Side-chain swaps in an antibody Fv against a Mycobacteriaceae transcriptional regulatory protein

The target was a transcriptional regulatory protein from Mycobacteriaceae, or possibly one domain of it.

Target sequence (residues cited without a prefix): MATTKPDKLRDRQLVELRNAYEGGASIRTLAASTGRSYGSVHSMLRESGVAMRSRGGPNHRTRSR

Starting Fv (heavy chain H: and light chain L:, each numbered sequentially): VH: QVQLQQSGSELVRPGASVKLSCKASGYTFTSLGVHWVKQRPGQGLEWIGTIVLQSGRKYYDEKFKNKATLTVDTSSSTAFMQLSSLTSEDSAVYFCTRFVYDDETEETYQYWGQGTLVTVSA VL: QAVVTQESALTTSPGETVTLTCRSSTGAVRLPQIANWVQEKPDHFFTGLIGDGNVRAPGVPARFSGSLIGHKAALTITGAQTEDESVYFCALIYSPPLVFGGGTKLTVL

Computed backbone of the complex, before any changes:
Amino acid sequence: MATTKPDKLRDRQLVELRNAYEGGASIRTLAASTGRSYGSVHSMLRESGVAMRSRGGPNHRTRSR
Amino acid sequence: QVQLQQSGSELVRPGASVKLSCKASGYTFTSLGVHWVKQRPGQGLEWIGTIVLQSGRKYYDEKFKNKATLTVDTSSSTAFMQLSSLTSEDSAVYFCTRFVYDDETEETYQYWGQGTLVTVSA
Amino acid sequence: QAVVTQESALTTSPGETVTLTCRSSTGAVRLPQIANWVQEKPDHFFTGLIGDGNVRAPGVPARFSGSLIGHKAALTITGAQTEDESVYFCALIYSPPLVFGGGTKLTVL
Repeated sequence: MATTKPDKLRDRQLVELRNAYEGGASIRTLAASTGRSYGSVHSMLRESGVAMRSRGGPNHRTRSR
Repeated sequence: QVQLQQSGSELVRPGASVKLSCKASGYTFTSLGVHWVKQRPGQGLEWIGTIVLQSGRKYYDEKFKNKATLTVDTSSSTAFMQLSSLTSEDSAVYFCTRFVYDDETEETYQYWGQGTLVTVSA
Repeated sequence: QAVVTQESALTTSPGETVTLTCRSSTGAVRLPQIANWVQEKPDHFFTGLIGDGNVRAPGVPARFSGSLIGHKAALTITGAQTEDESVYFCALIYSPPLVFGGGTKLTVL
């Protein structure tokens, strides 16, 4: 279908990526599991409205020593 | 280090509501979800819903959309789940959990609260 | 929506290799790489074993590994120990953000 607007399939794919990412999946694993590039998944997550994860993780990184 | 501390057991009557809490310590908020999970005796685990702390986005399993309400208080790092219109089917242990993958360190973590027993009894 | 299926029970012996599997009724090709494995010990004590498909959590013994076998996520215990007797849950992250399987009761005799 037309690539200038999301179709129902693409809209569902965006939501699915967002759900998985916010559930705890990595971009790298989402790329591998969907057959997409890392950059493609990253771009789709931004398009879906996801706040991309910062460098913060559990207990703030201590490796900045 | 990171702990999820859940509120104490609840004994409630049918038709009432209960609000369960899950306090995170040793963790800064990110775009990660807090998952709420139900386990009835002798049963497996059921996902109830997820709240994403920074964005406020909430996800519910269809079976729980009219049963559970998820909220968060960011100042206290506490997630809440209110269960309404309680019946005996709601008697269970309820867990909060966080599934974390750090893309920079490539490490995974699962944090589980200790569980809150809810007993609905006339 | 998605139903996640696991073996209900498996029996093994100390020193043996055992494989637990997990599949989804939807999107099986994509799901095994997003699998998470959780061990339930007595008194509702849950310990995460494997996340993001195949990444072992810190402190988890090396005998536990996650992989893809066919269209299923797999948890393999190489050289099972008596303390591995537990219930193991597969949790799949995709859409919805989380779905659990029914759990596999592993007996080590």

All structures and outcomes described here were predicted by a model, and none was measured.

The first candidate, L:L31S, ranked far higher than the starting Fv and became the working design. The leucine, in CDR-L1, had made no stable target contact, whereas serine grazed S33. Nearby, the backbone of L:P32 gained a hydrogen bond to S33 and L:I34 gained packing on L30. A small polar residue may have let the loop settle against this target helix.

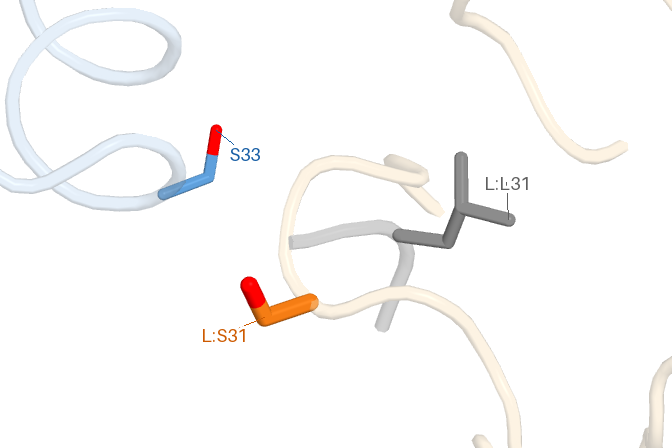
L:L31S beside S33, with the old side chain in gray, the new one in orange and the target in blue. The close-ups each come from a single predicted structure, whose polar contacts are dashed; the text counts only contacts that most of the models share.

L:I93A ranked lower than the working design. In CDR-L3, isoleucine had rested against A20 and G23, and alanine kept neither contact. Such small target residues leave the helix surface exposed, and a methyl group was probably too short to cover it.

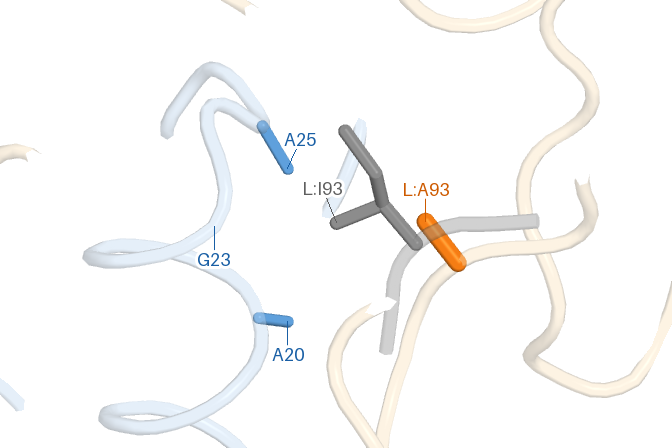
L:I93A with target residues A20, G23 and A25.

With H:L32N, computed binding was essentially unchanged, and the swap was not kept. This CDR-H1 position exchanged packing on R53 for glancing contact with Y21, E22 and G24, which suggested that the leucine's contact was dispensable.

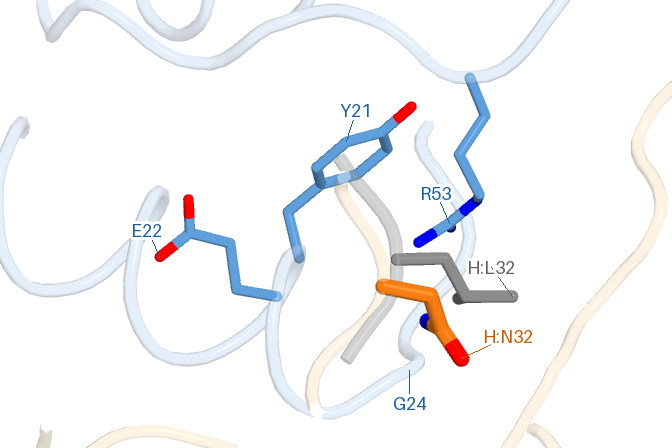
H:L32N with target residues Y21, E22, G24 and R53.

The predicted effect of H:E104D + L:S31F + L:P32L was negative. In CDR-H3, aspartate formed a salt bridge with R55, on which glutamate had packed. In CDR-L1, phenylalanine lay against S33, but leucine lost both the proline's packing and its backbone hydrogen bond to that residue. This candidate alone could not separate the three effects.

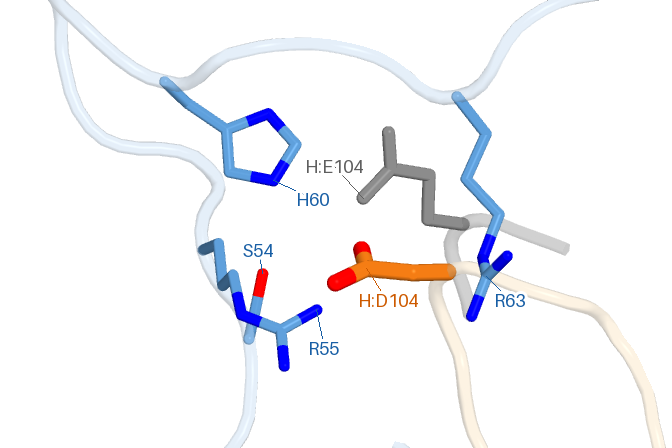
H:E104D with target residues S54, R55, H60 and R63.

L:P97Y sent computed binding sharply down. The CDR-L3 proline had packed on N19, while tyrosine found no lasting partner. The binder shifted on the target, and hydrogen bonds from L:P32 to S33 and from L:D52 to the S26 backbone disappeared. Proline restricts the backbone, so it may have held a loop shape on which the wider fit depended.

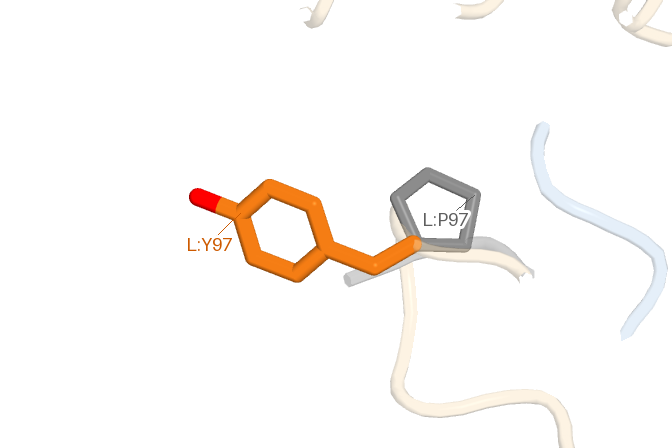
L:P97Y, with the old binder overlaid on the new pose and no target residue near enough to draw.

L:P32L on its own ranked lower. Packing and backbone hydrogen bonding to S33 were again lost, and L:I34 came away from L30. The proline ring probably positioned CDR-L1 against the helix, and its removal may have contributed to the earlier triple swap's result.

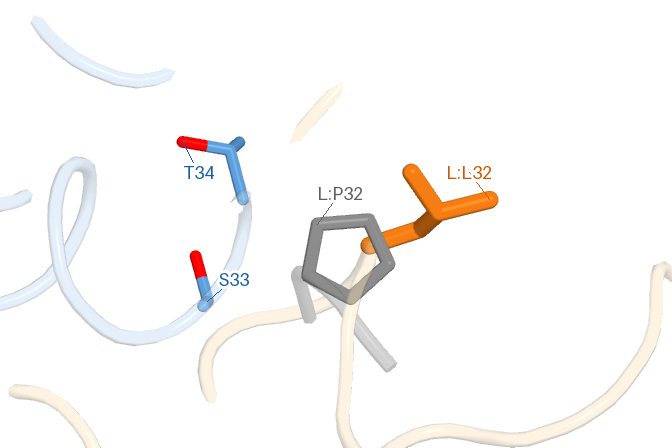
L:P32L with target residues S33 and T34.

For L:I34Y, the predicted effect was negative. Tyrosine kept the isoleucine's packing on T29 and L30 and added packing and a hydrogen bond at S33. However, L:P32 lost its bond to S33, and L:D52 its bond to the S26 backbone. The larger ring seemed to gain contacts at the expense of its neighbors.

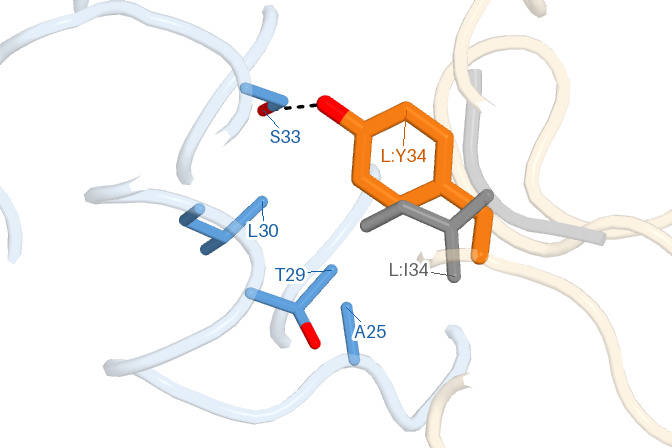
L:I34Y with target residues A25, T29, L30 and S33.

With L:P32N, computed binding went down. Asparagine only brushed S33, the backbone hydrogen bond was gone, and L:I34 again left L30. Polar and hydrophobic replacements had now both fallen short, pointing to proline's shape rather than to polarity.

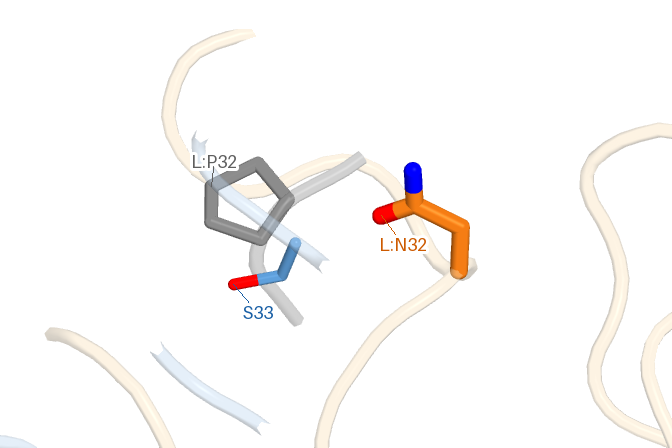
L:P32N near target residue S33, with the old binder overlaid on the new pose.

The candidate carrying L:S95K ranked lower. Serine, in CDR-L3, had touched E16 and N19 and hydrogen-bonded to N19. Lysine formed a salt bridge with E16 but abandoned N19, as did L:P97, and the backbone bond between L:Y94 and A20 was lost. The new charge pair apparently did not repay the loss of a close fit along the helix.

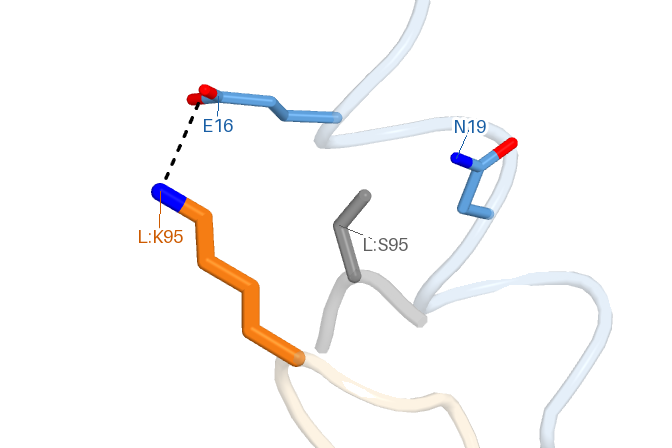
L:S95K with target residues E16 and N19.

H:S31N had a positive predicted effect and joined the working design. In CDR-H1, serine had packed on Y21 and bonded through its backbone to R53. Asparagine packed on V50 instead and preserved the hydrogen bond to the A51 backbone, while H:F29 gained contact with R55. The longer polar side chain may have fitted this target loop more closely.

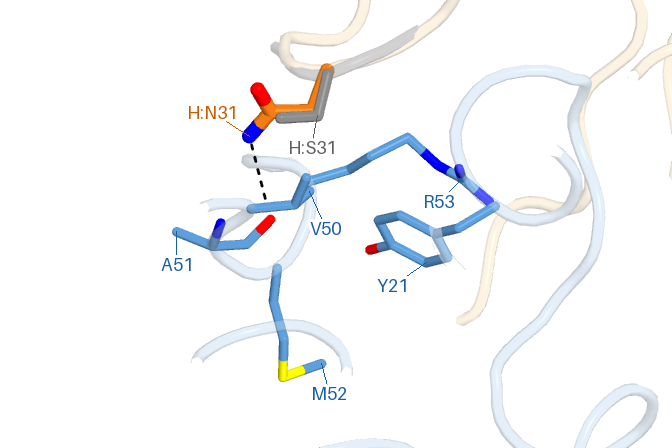
H:S31N with target residues Y21, V50, A51, M52 and R53.

L:S95W ranked far lower than the updated working design. Tryptophan retained the serine's contact with N19 but not with E16, and the backbone bond from L:Y94 to A20 broke, as it had with lysine. Both results suggested that a large residue here kept CDR-L3 from seating on the helix.

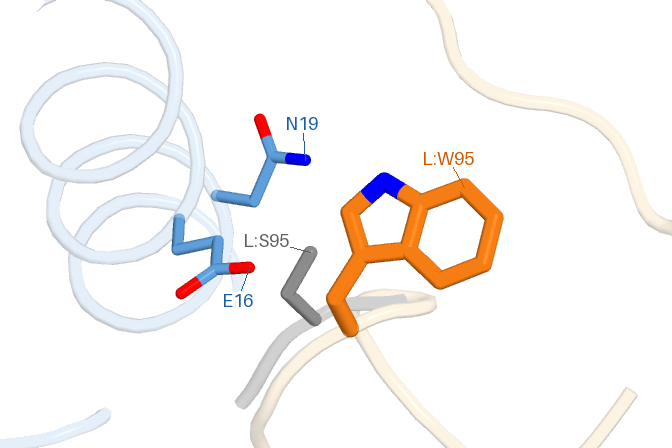
L:S95W with target residues E16 and N19.

The predicted effect of H:G33Y was strongly negative. Glycine had joined the CDR-H1 backbone to that of E22 through a hydrogen bond. Tyrosine lay across E22, G23 and G24 without that bond, and neighboring binder residues lost contacts with V50, R53 and S54. Having no side chain was probably what allowed the close approach.

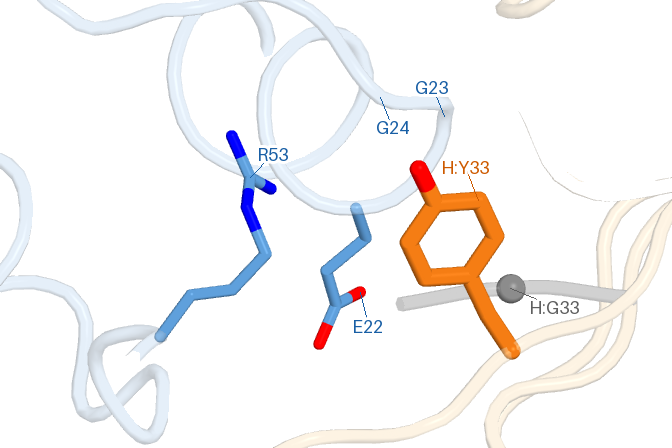
H:G33Y with target residues E22, G23, G24 and R53.

After H:V52G, computed binding went down steeply. The CDR-H2 valine had packed against E22, which glycine scarcely reached, and a new hydrogen bond from H:S55 to E22 did not compensate. The swap likely left a gap beside E22 and may also have loosened the loop.

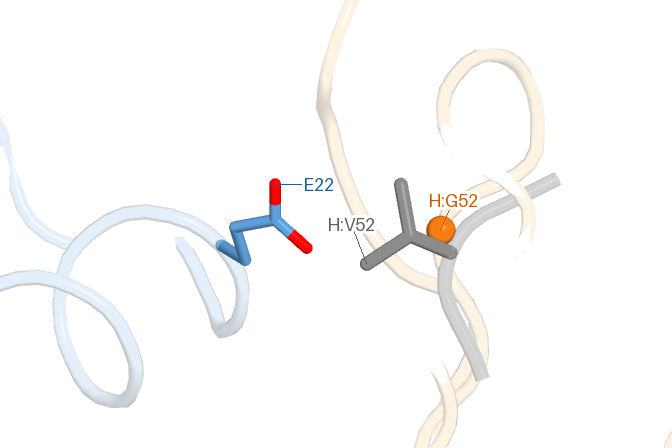
H:V52G with target residue E22.

H:R57Y + H:V100T + H:T105M ranked far lower. In CDR-H2, tyrosine still packed on R18 and E22, bonded to N19 and removed a positive charge from beside R18. However, E22 lost both its salt bridge with the arginine and its hydrogen bond with H:Y59, and H:N31 left V50 and A51. The new CDR-H3 residues made only faint contact, threonine with G24 and methionine with R55. Disruption around E22 was a plausible cause, though no swap was tested alone.

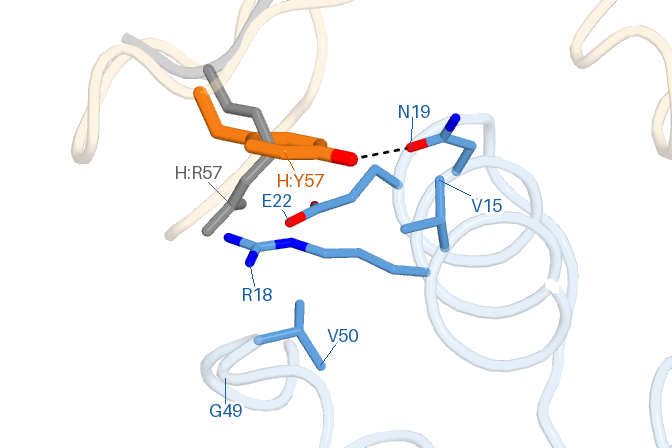
H:R57Y with target residues V15, R18, N19, E22, G49 and V50.

H:N31S + L:I93L + L:P97H had a negative predicted effect. The return to serine exchanged packing on V50 for A51, leucine touched G24 in place of A20 and G23, and histidine lost the proline's contact with N19. The binder also shifted, as it had when tyrosine replaced L:P97, but the cost could not be assigned to one swap.

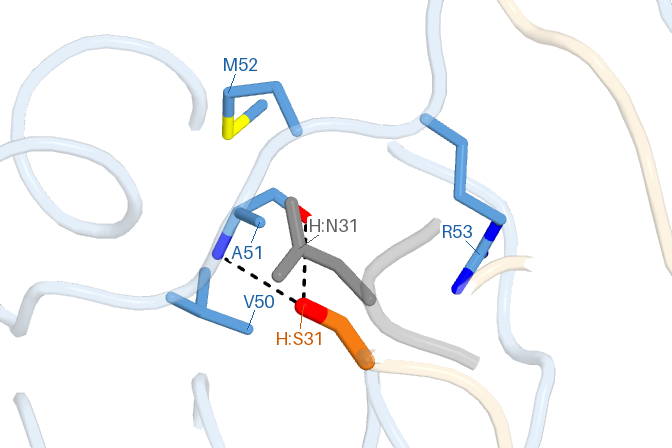
H:N31S with target residues V50, A51, M52 and R53.

With H:F99H, computed binding went down. Both rings, at the base of CDR-H3, only skimmed G23 and G24, and H:Y59 even gained a hydrogen bond to N19. The contacts did not explain the result.

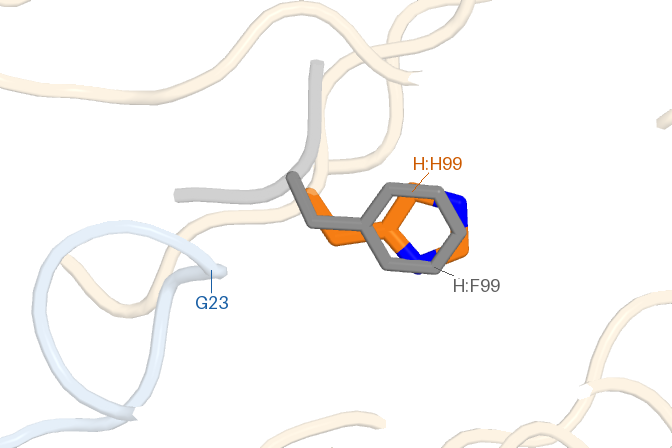
H:F99H with target residue G23.

H:L32R + H:V100G + L:Y94W ranked higher, and all three swaps entered the working design. Where leucine had packed on R53, arginine lay on Y21 and G24 and hydrogen-bonded to the backbones of Y21 and A25, a role suited to a long side chain rich in donors. Glycine, like valine, was only marginally in touch with G24. Tryptophan kept the tyrosine's packing on E16, A20, L30 and T34 and its backbone bond to A20, and its larger ring also reached L17. H:N31 gained packing and a hydrogen bond at Y21, while contacts with S54 and R55 were lost. Closer engagement around Y21 and broader hydrophobic cover may both have helped, but their shares were unresolved.

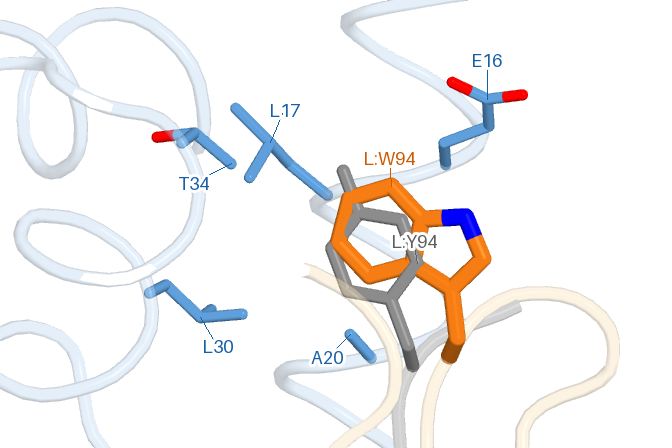
L:Y94W with target residues E16, L17, A20, L30 and T34.

For H:G33K + H:G100Y + H:Y101K, the predicted effect was strongly negative. H:K33 lost the glycine's backbone bond to E22 and bonded to the Y21 backbone, from which H:R32 withdrew. H:Y100 still only grazed G24. H:K101 stayed on S26 but traded the tyrosine's packing and hydrogen bond at R28 for a bond to T29. Crowding at H:33 would agree with the H:G33Y result, although the other swaps may have contributed.

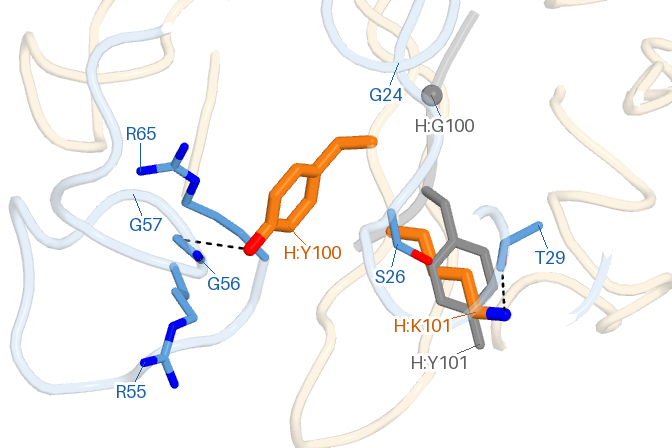
H:Y101K and H:G100Y with target residues G24, S26, T29, R55, G56, G57 and R65.

The best design overall carried H:S31N + H:L32R + H:V100G + L:L31S + L:Y94W. It ranked far higher than the starting Fv, and its interface was predicted with confidence.

Final Fv: VH: QVQLQQSGSELVRPGASVKLSCKASGYTFTNRGVHWVKQRPGQGLEWIGTIVLQSGRKYYDEKFKNKATLTVDTSSSTAFMQLSSLTSEDSAVYFCTRFGYDDETEETYQYWGQGTLVTVSA VL: QAVVTQESALTTSPGETVTLTCRSSTGAVRSPQIANWVQEKPDHFFTGLIGDGNVRAPGVPARFSGSLIGHKAALTITGAQTEDESVYFCALIWSPPLVFGGGTKLTVL

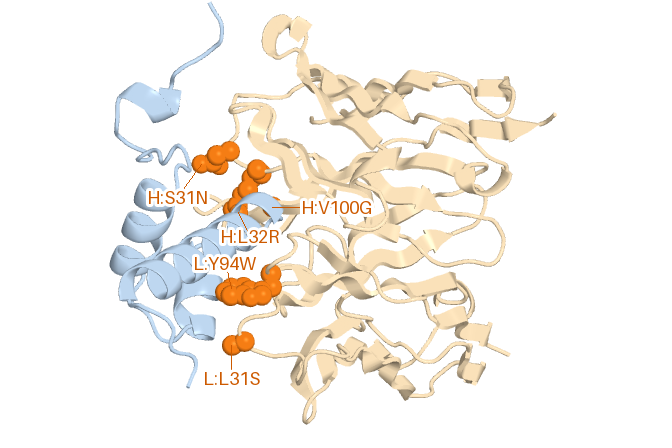
The final complex, with the target in pale blue, the binder in pale orange and side chains that differ from the start as orange spheres.

The predictions favored a binder that fitted closely around target residues E16 to S26 and the following helix through T34. On the heavy chain, this meant hydrogen-bonding side chains at H:N31 and H:R32 near Y21, glycine at H:33 for backbone pairing with E22, and H:H35 against G23. E22 was further held by packing from H:V52, a salt bridge from H:R57 and a hydrogen bond from H:Y59. H:Y101 covered S26 and R28, and phenylalanine was preferred to histidine at H:99.

On the light chain, the predictions favored a large aromatic at L:94 spanning both helices, isoleucines at L:34 and L:93, small serines at L:31 and L:95, and prolines at L:32 and L:97, with L:D52 bonding to S26 and T29. They disfavored replacing those prolines, trimming H:V52 or L:I93, and adding bulk at H:33, L:34 or L:95, where new side-chain contacts came with the loss of backbone hydrogen bonds.